# Fitting an antibody to the Spo0A C-terminal domain

This site on the target, a bacterial protein containing a sporulation initiation factor Spo0A C-terminal domain, posed a problem of mixed chemistry. Its helices and loops set hydrophobic side chains among lysines, glutamates and exposed backbone. An antibody Fv had to cover the greasy surface without stranding polar groups away from water.

Target sequence: MSERTAKDAIKKIAKREGKSESEIRQEMEKAIMIGFLNKGTRNMWDNLFGVGKLPSPEEFITVLSMNVGKKKKWDKKAYF

Starting antibody: VH: QVQLQESGPGLVKPSETLSLTCTVSGFSISVYPWHWVRQAPGKGLEWLGVIAGEEGTAYNTPFTSRLTISVDTSKNQFSLKLSSVTAADTAVYYCARFHLFAFDHWGQGTLVTVSS VL: EIVLTQSPDFQSVTPKEKVTITCRASQSVGSSLHWYQQKPDQSPKLLIKHATELVSGIPSRFSGSGSGTDFTLTINSLEAEDAATYYCQQHRVLPFTFGQGTKLEIK

Folding the sequences together gives this model.
Amino acid sequence: MSERTAKDAIKKIAKREGKSESEIRQEMEKAIMIGFLNKGTRNMWDNLFGVGKLPSPEEFITVLSMNVGKKKKWDKKAYF
Amino acid sequence: QVQLQESGPGLVKPSETLSLTCTVSGFSISVYPWHWVRQAPGKGLEWLGVIAGEEGTAYNTPFTSRLTISVDTSKNQFSLKLSSVTAADTAVYYCARFHLFAFDHWGQGTLVTVSS
Amino acid sequence: EIVLTQSPDFQSVTPKEKVTITCRASQSVGSSLHWYQQKPDQSPKLLIKHATELVSGIPSRFSGSGSGTDFTLTINSLEAEDAATYYCQQHRVLPFTFGQGTKLEIK
Repeated sequence: MSERTAKDAIKKIAKREGKSESEIRQEMEKAIMIGFLNKGTRNMWDNLFGVGKLPSPEEFITVLSMNVGKKKKWDKKAYF
Repeated sequence: QVQLQESGPGLVKPSETLSLTCTVSGFSISVYPWHWVRQAPGKGLEWLGVIAGEEGTAYNTPFTSRLTISVDTSKNQFSLKLSSVTAADTAVYYCARFHLFAFDHWGQGTLVTVSS
Repeated sequence: EIVLTQSPDFQSVTPKEKVTITCRASQSVGSSLHWYQQKPDQSPKLLIKHATELVSGIPSRFSGSGSGTDFTLTINSLEAEDAATYYCQQHRVLPFTFGQGTKLEIK
């Protein structure tokens, strides 16, 4: 999924939720930081995004969309 | 309007624990990640660590054994404790809000001097 | 750890001149780089976020460019109030790091 496609997804989520894009990005930022700082998921984050790397909202959505239809361990955290 | 205010002792003896509190007004502390940054006199900015939520923390490598960042949601405050201080820990300490991946609000800073 | 190296460390500048400050990262940070201004005895102030985005309320004479490892802060037509120290900061990986700073003085 391209960065442009991820940005379009953020716009669609904002419209569906009746929120601004900024509100959606802030909810995603909080979820990203909580997930990134969770020591129990450290290896998973490093494998998905790179060692110690803090993903952007666009990168986070891109990885989430690649995992649709699998075990959705991240679905609730990523949807914010 | 978001405001951050650092508080704590301005003078700490070597080997003791430096303890600071950042009081946040205007927003709930649980909404954003919160950071500590310091600046030794005449020097540049140094990131110390972050807290997100109640337990998600990360610390800069030199501080992992000495630094604790915690939050008190009932007081809308977050705190820093730095143990075993030396003169090298003398600095202005800032608390900062992390919003949309940037430090968009900073406290005014508080100077902590480590001296016997 | 990503090291950010700014250039120059110090510059004395005539009013209304164009000023360019550079920041070089030891490895790619994409667009995950910000610029801050710090005046004497003040807290840092966010100027440019994500390499190129001017923060609301910051004068349009400030601009940022670059991506990856090479970044530039430009001040078109310097004003006296711009005398300050400028820092770049990356947020691509922990630990977050700052450049060593560039001090601008007015002639």

All structures and effects on binding were computed, not measured in experiments. HC and LC mark the antibody's heavy and light chains, and numbering is sequential along each chain. Each design was built on the best one so far, called the reference, and compared with it.

## 1. HC position 33

Changing P to G at HC position 33, in CDR-H1, was predicted to weaken binding. The proline had rested against target M33, whereas the mutant could not be placed reliably. Glycine may have cost both packing and loop rigidity.

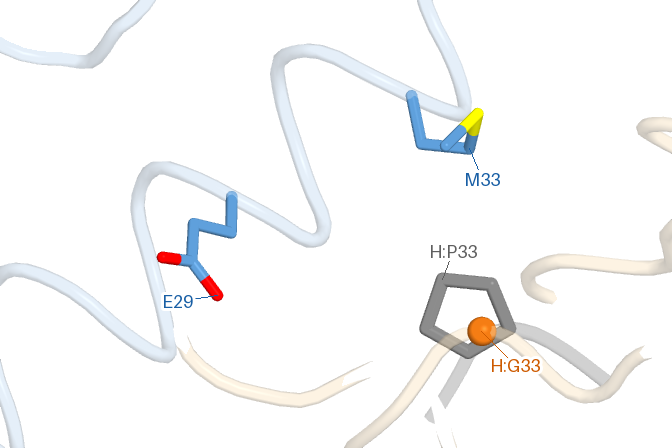
P to G at HC position 33, with the old residue gray, the new one orange, and target E29 and M33 blue. Throughout, dashed lines are the polar contacts of just the one model drawn; a bond that most other predictions lack is treated as absent in the text.

## 2. LC position 93

V to Q at LC position 93, in CDR-L3, was predicted to be tolerated, with no clear gain. Valine had packed against target K53, and glutamine hydrogen-bonded to it instead. The trade appeared even, and valine stayed.

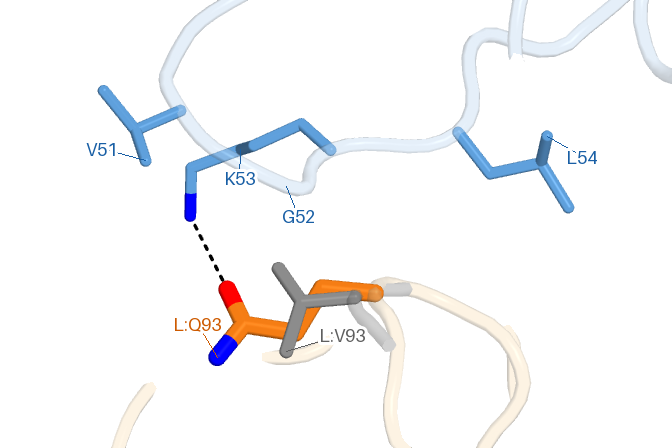
V to Q at LC position 93, beside target V51 through L54.

## 3. HC position 32 and LC position 91

Combining Y to T at HC position 32 with H to D at LC position 91 left the ranking about level. HC Y32 had hydrogen-bonded to target Q26, which threonine only grazed. LC position 91 hardly reached target L54 with either residue. Neither mutation was kept.

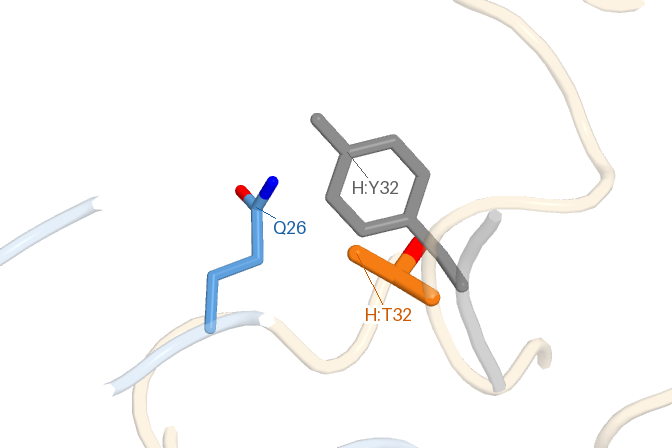
Y to T at HC position 32, near target Q26.

## 4. HC position 101

F to Y at HC position 101, in CDR-H3, was predicted to strengthen binding and entered the reference. Tyrosine kept phenylalanine's packing against target E29 and L54 and extended it to P55 and S56. It also hydrogen-bonded to the target P55 backbone, while its own backbone bonded to E29. The added hydroxyl probably helped because it found a partner to offset the loss of water. Elsewhere, HC A52 met target M33, and the HC L100 backbone bonded to target Q26.

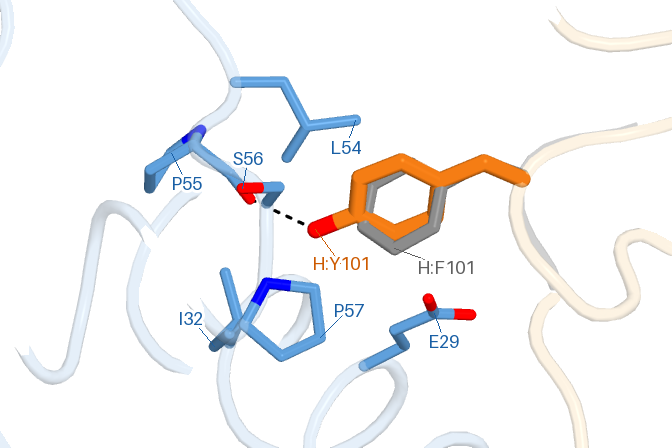
F to Y at HC position 101, with target E29, L54, P55 and S56.

## 5. LC position 94

With L to Y at LC position 94, in CDR-L3, the design ranked lower. The backbone hydrogen bond with target G52 survived, but the side chain now lay against G52 instead of target F36. Packing of HC A52 on target M33 and LC V93 on target K53 also disappeared. The larger ring probably fitted poorly where leucine had sat.

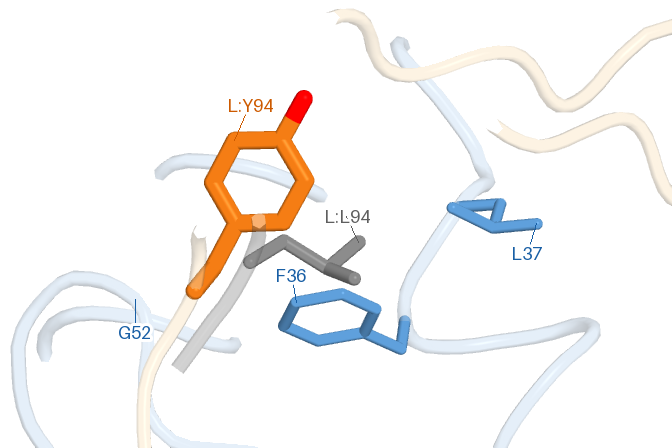
L to Y at LC position 94, near target F36, L37 and G52.

## 6. LC positions 94 and 96

L to W at LC position 94, together with F to Y at LC position 96, was predicted to be severely damaging. The original side chains had covered target F36 and L54, respectively. No trustworthy arrangement emerged for the mutant, so crowding was only a guess, and neither mutation could be blamed alone.

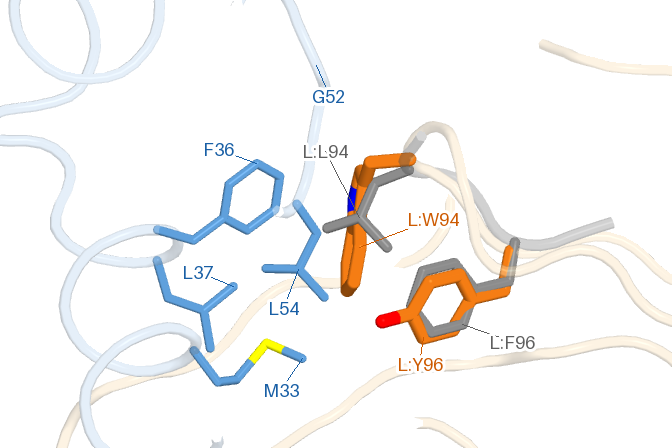
L to W at LC position 94 and F to Y at LC position 96, with target F36, G52 and L54.

## 7. LC position 94

L to I at LC position 94 made little difference to predicted binding. Isoleucine preserved both the packing against target F36 and the backbone bond with G52, suggesting that this spot suited a medium-sized aliphatic side chain. The reference retained leucine.

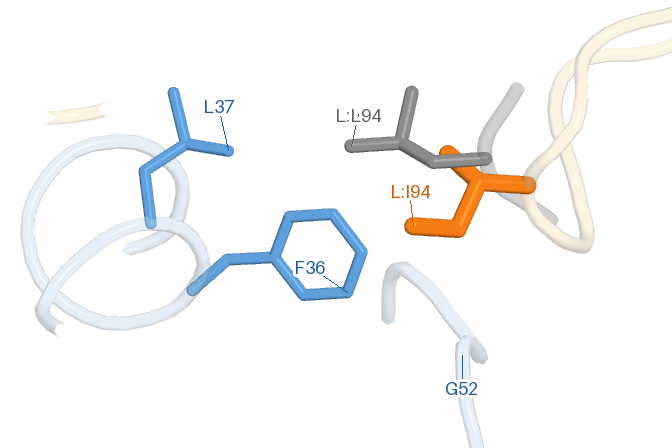
L to I at LC position 94, near target F36, L37 and G52.

## 8. HC positions 32 and 101

Y to F at both HC positions 32 and 101 was predicted to diminish binding. HC F32 still leaned on target Q26. HC F101 lost the hydrogen bond to target P55 and exchanged packing on P55 and S56 for I32 and P57. This agreed with design 4 on the value of the hydroxyl at HC position 101, although the other mutation may have contributed.

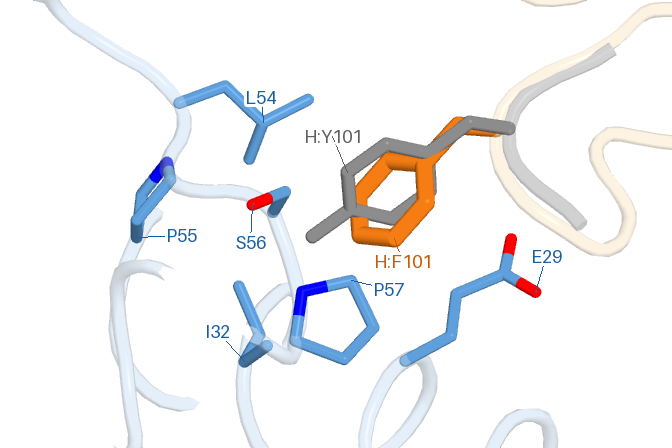
Y to F at HC position 101, with target E29, I32, P55 and P57.

## 9. HC positions 32 and 101

Pairing Y to L at HC position 32 with Y to F at HC position 101 ranked far lower. Leucine still touched target Q26, but HC F101 again lacked the bond to target P55, and both it and HC F98 lost target L54. Only HC position 32 differed from design 8, so leucine seemed to add to the harm in this setting, perhaps by shifting CDR-H3.

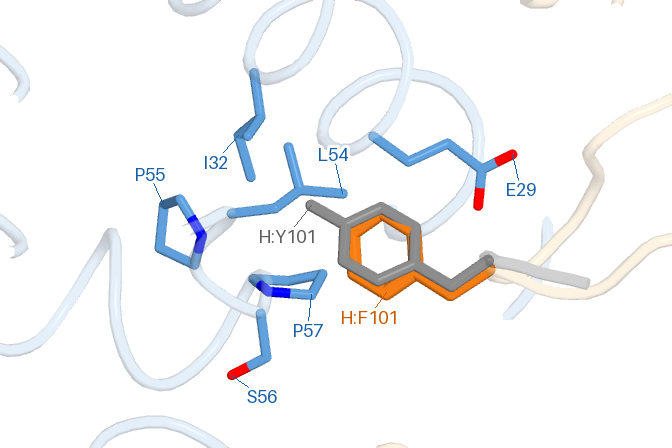
Y to F at HC position 101, beside target E29 and L54 through P57.

## 10. HC position 98

F to V at HC position 98, in CDR-H3, was predicted to be damaging. The ring had spanned target M33 and L54, while valine made no lasting contact. HC L100 also lost its hold on target Q26, and HC Y101 its packing on target P55. Valine was hydrophobic but apparently too short.

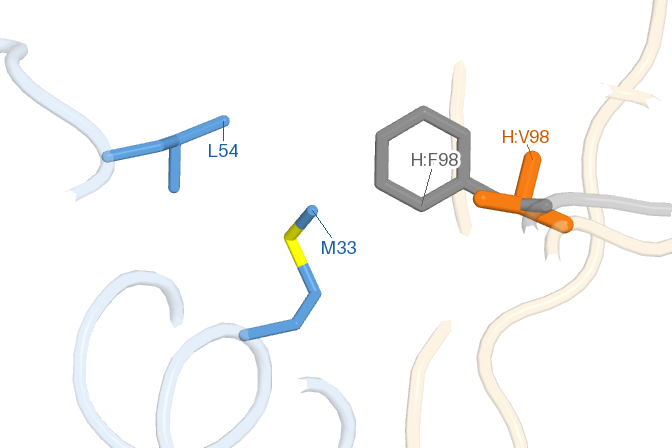
F to V at HC position 98, with target M33 and L54.

## 11. HC position 99

H to W at HC position 99 was predicted to be neutral and was not kept. Either ring lay against target Q26, so the extra bulk seemed to add little. LC R92 gained packing on target K53, while HC Y101 lost it on target S56.

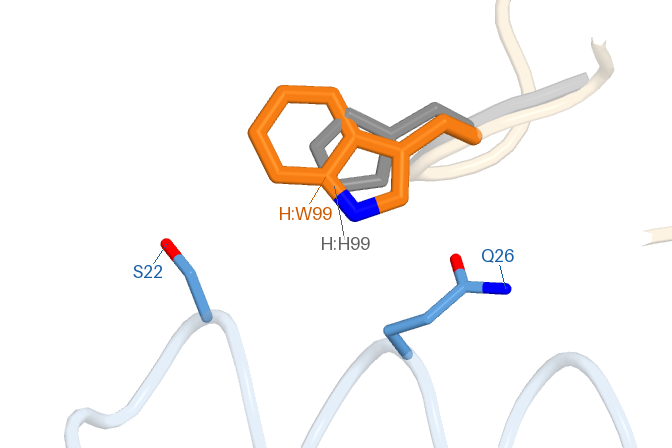
H to W at HC position 99, near target S22 and Q26.

## 12. HC position 100

Mutating L to P at HC position 100 was predicted to weaken binding. Leucine had packed against target R25 and Q26, with its backbone hydrogen-bonded to Q26 and E29. Proline retained only the Q26 packing, and HC F98 lost target L54. Proline has no amide hydrogen and restricts backbone shape, which plausibly explained the missing bonds.

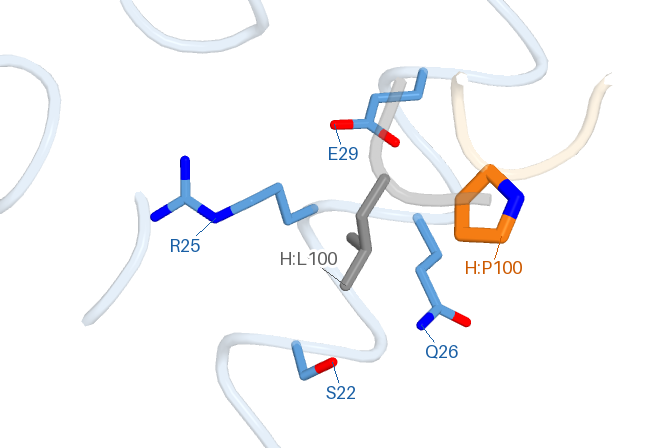
L to P at HC position 100, with target R25, Q26 and E29.

## 13. HC position 31

V to D at HC position 31, in CDR-H1, was predicted to boost binding and was carried forward. Valine had only brushed target Q26 and K30, whereas aspartate formed a salt bridge with K30. A polar residue seemed better suited to this polar stretch of helix, even though LC V93 lost its packing on target K53.

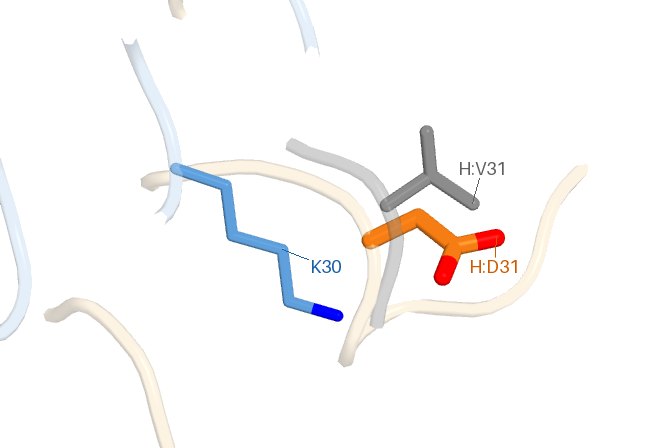
V to D at HC position 31, beside target K30.

## 14. HC positions 33 and 56

P to S at HC position 33 with G to N at HC position 56 was predicted to be advantageous, and both joined the reference. Serine maintained proline's contact with target M33. In CDR-H2, where glycine had scarcely reached target L37, asparagine packed against it and hydrogen-bonded to the target I34 backbone. HC A52 also gained target I34, and the HC T57 backbone bonded to target K39. The new contacts clustered in CDR-H2, but neither mutation was tested alone.

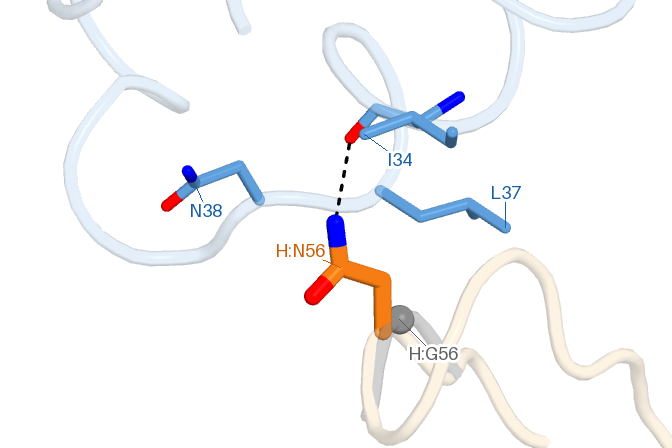
G to N at HC position 56, with target I34, L37 and N38.

## 15. LC position 92

R to K at LC position 92, in CDR-L3, ranked about the same. Lysine kept the salt bridge with target E59 and the backbone pairing with L54. It lost arginine's additional hydrogen bond to target L54, but also avoided the like charge of target K53. These effects may have cancelled, and arginine stayed.

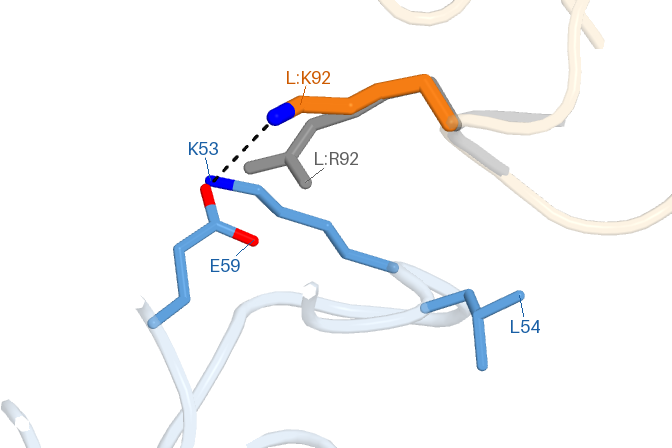
R to K at LC position 92, near target K53, L54 and E59.

## 16. HC position 31

D to S at HC position 31 left predicted binding essentially unchanged. The salt bridge with target K30 vanished, while the backbone bond to target Q26 remained. The gain in design 13 may therefore have owed more to replacing valine with a small polar residue than to charge. Aspartate was retained.

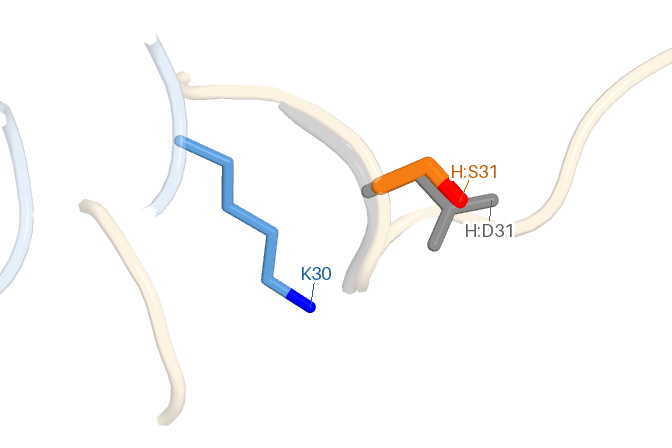
D to S at HC position 31, beside target K30.

## 17. HC position 33

The design with S to W at HC position 33 ranked lower. Tryptophan kept the contact with target M33, added packing on K30 and I34, and hydrogen-bonded to the K30 backbone. However, HC D31 lost its salt bridge, HC A52 lost target I34, and HC F98 lost target L54. The bulky ring apparently made its contacts at its neighbors' expense.

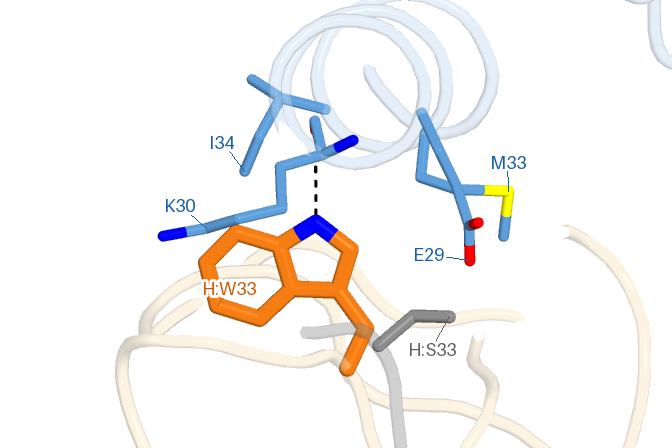
S to W at HC position 33, with target K30, M33 and I34.

## What the predictions favored

Design 14 was the best overall and ranked far higher than the start. Its mutations were all in HC: V to D at position 31, P to S at position 33, G to N at position 56 and F to Y at position 101.

Final antibody: VH: QVQLQESGPGLVKPSETLSLTCTVSGFSISDYSWHWVRQAPGKGLEWLGVIAGEENTAYNTPFTSRLTISVDTSKNQFSLKLSSVTAADTAVYYCARFHLYAFDHWGQGTLVTVSS VL: EIVLTQSPDFQSVTPKEKVTITCRASQSVGSSLHWYQQKPDQSPKLLIKHATELVSGIPSRFSGSGSGTDFTLTINSLEAEDAATYYCQQHRVLPFTFGQGTKLEIK

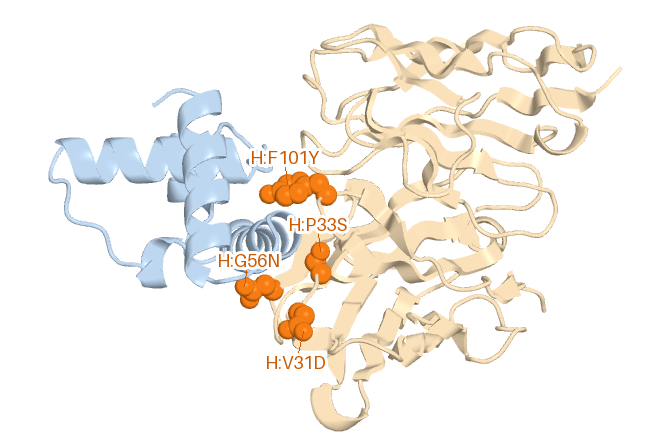
The final complex, with the target pale blue, the antibody pale orange and the mutated side chains as orange spheres.

On the hydrophobic surface, the predictions favored side chains of matching size: an aromatic ring at HC position 98 to span target M33 and L54, and leucine or isoleucine at LC position 94 against target F36. LC F96 also covered target L54.

Around these, they favored polar groups with partners, notably tyrosine at HC position 101 for the target P55 backbone. Aspartate or serine suited HC position 31, and HC S33 and N56 were favored as a pair. Either arginine or lysine at LC position 92 could meet target E59.

The predictions argued against glycine or tryptophan at HC position 33, large aromatics at LC position 94, a short side chain at HC position 98, and proline at HC position 100, where the backbone itself engaged the target.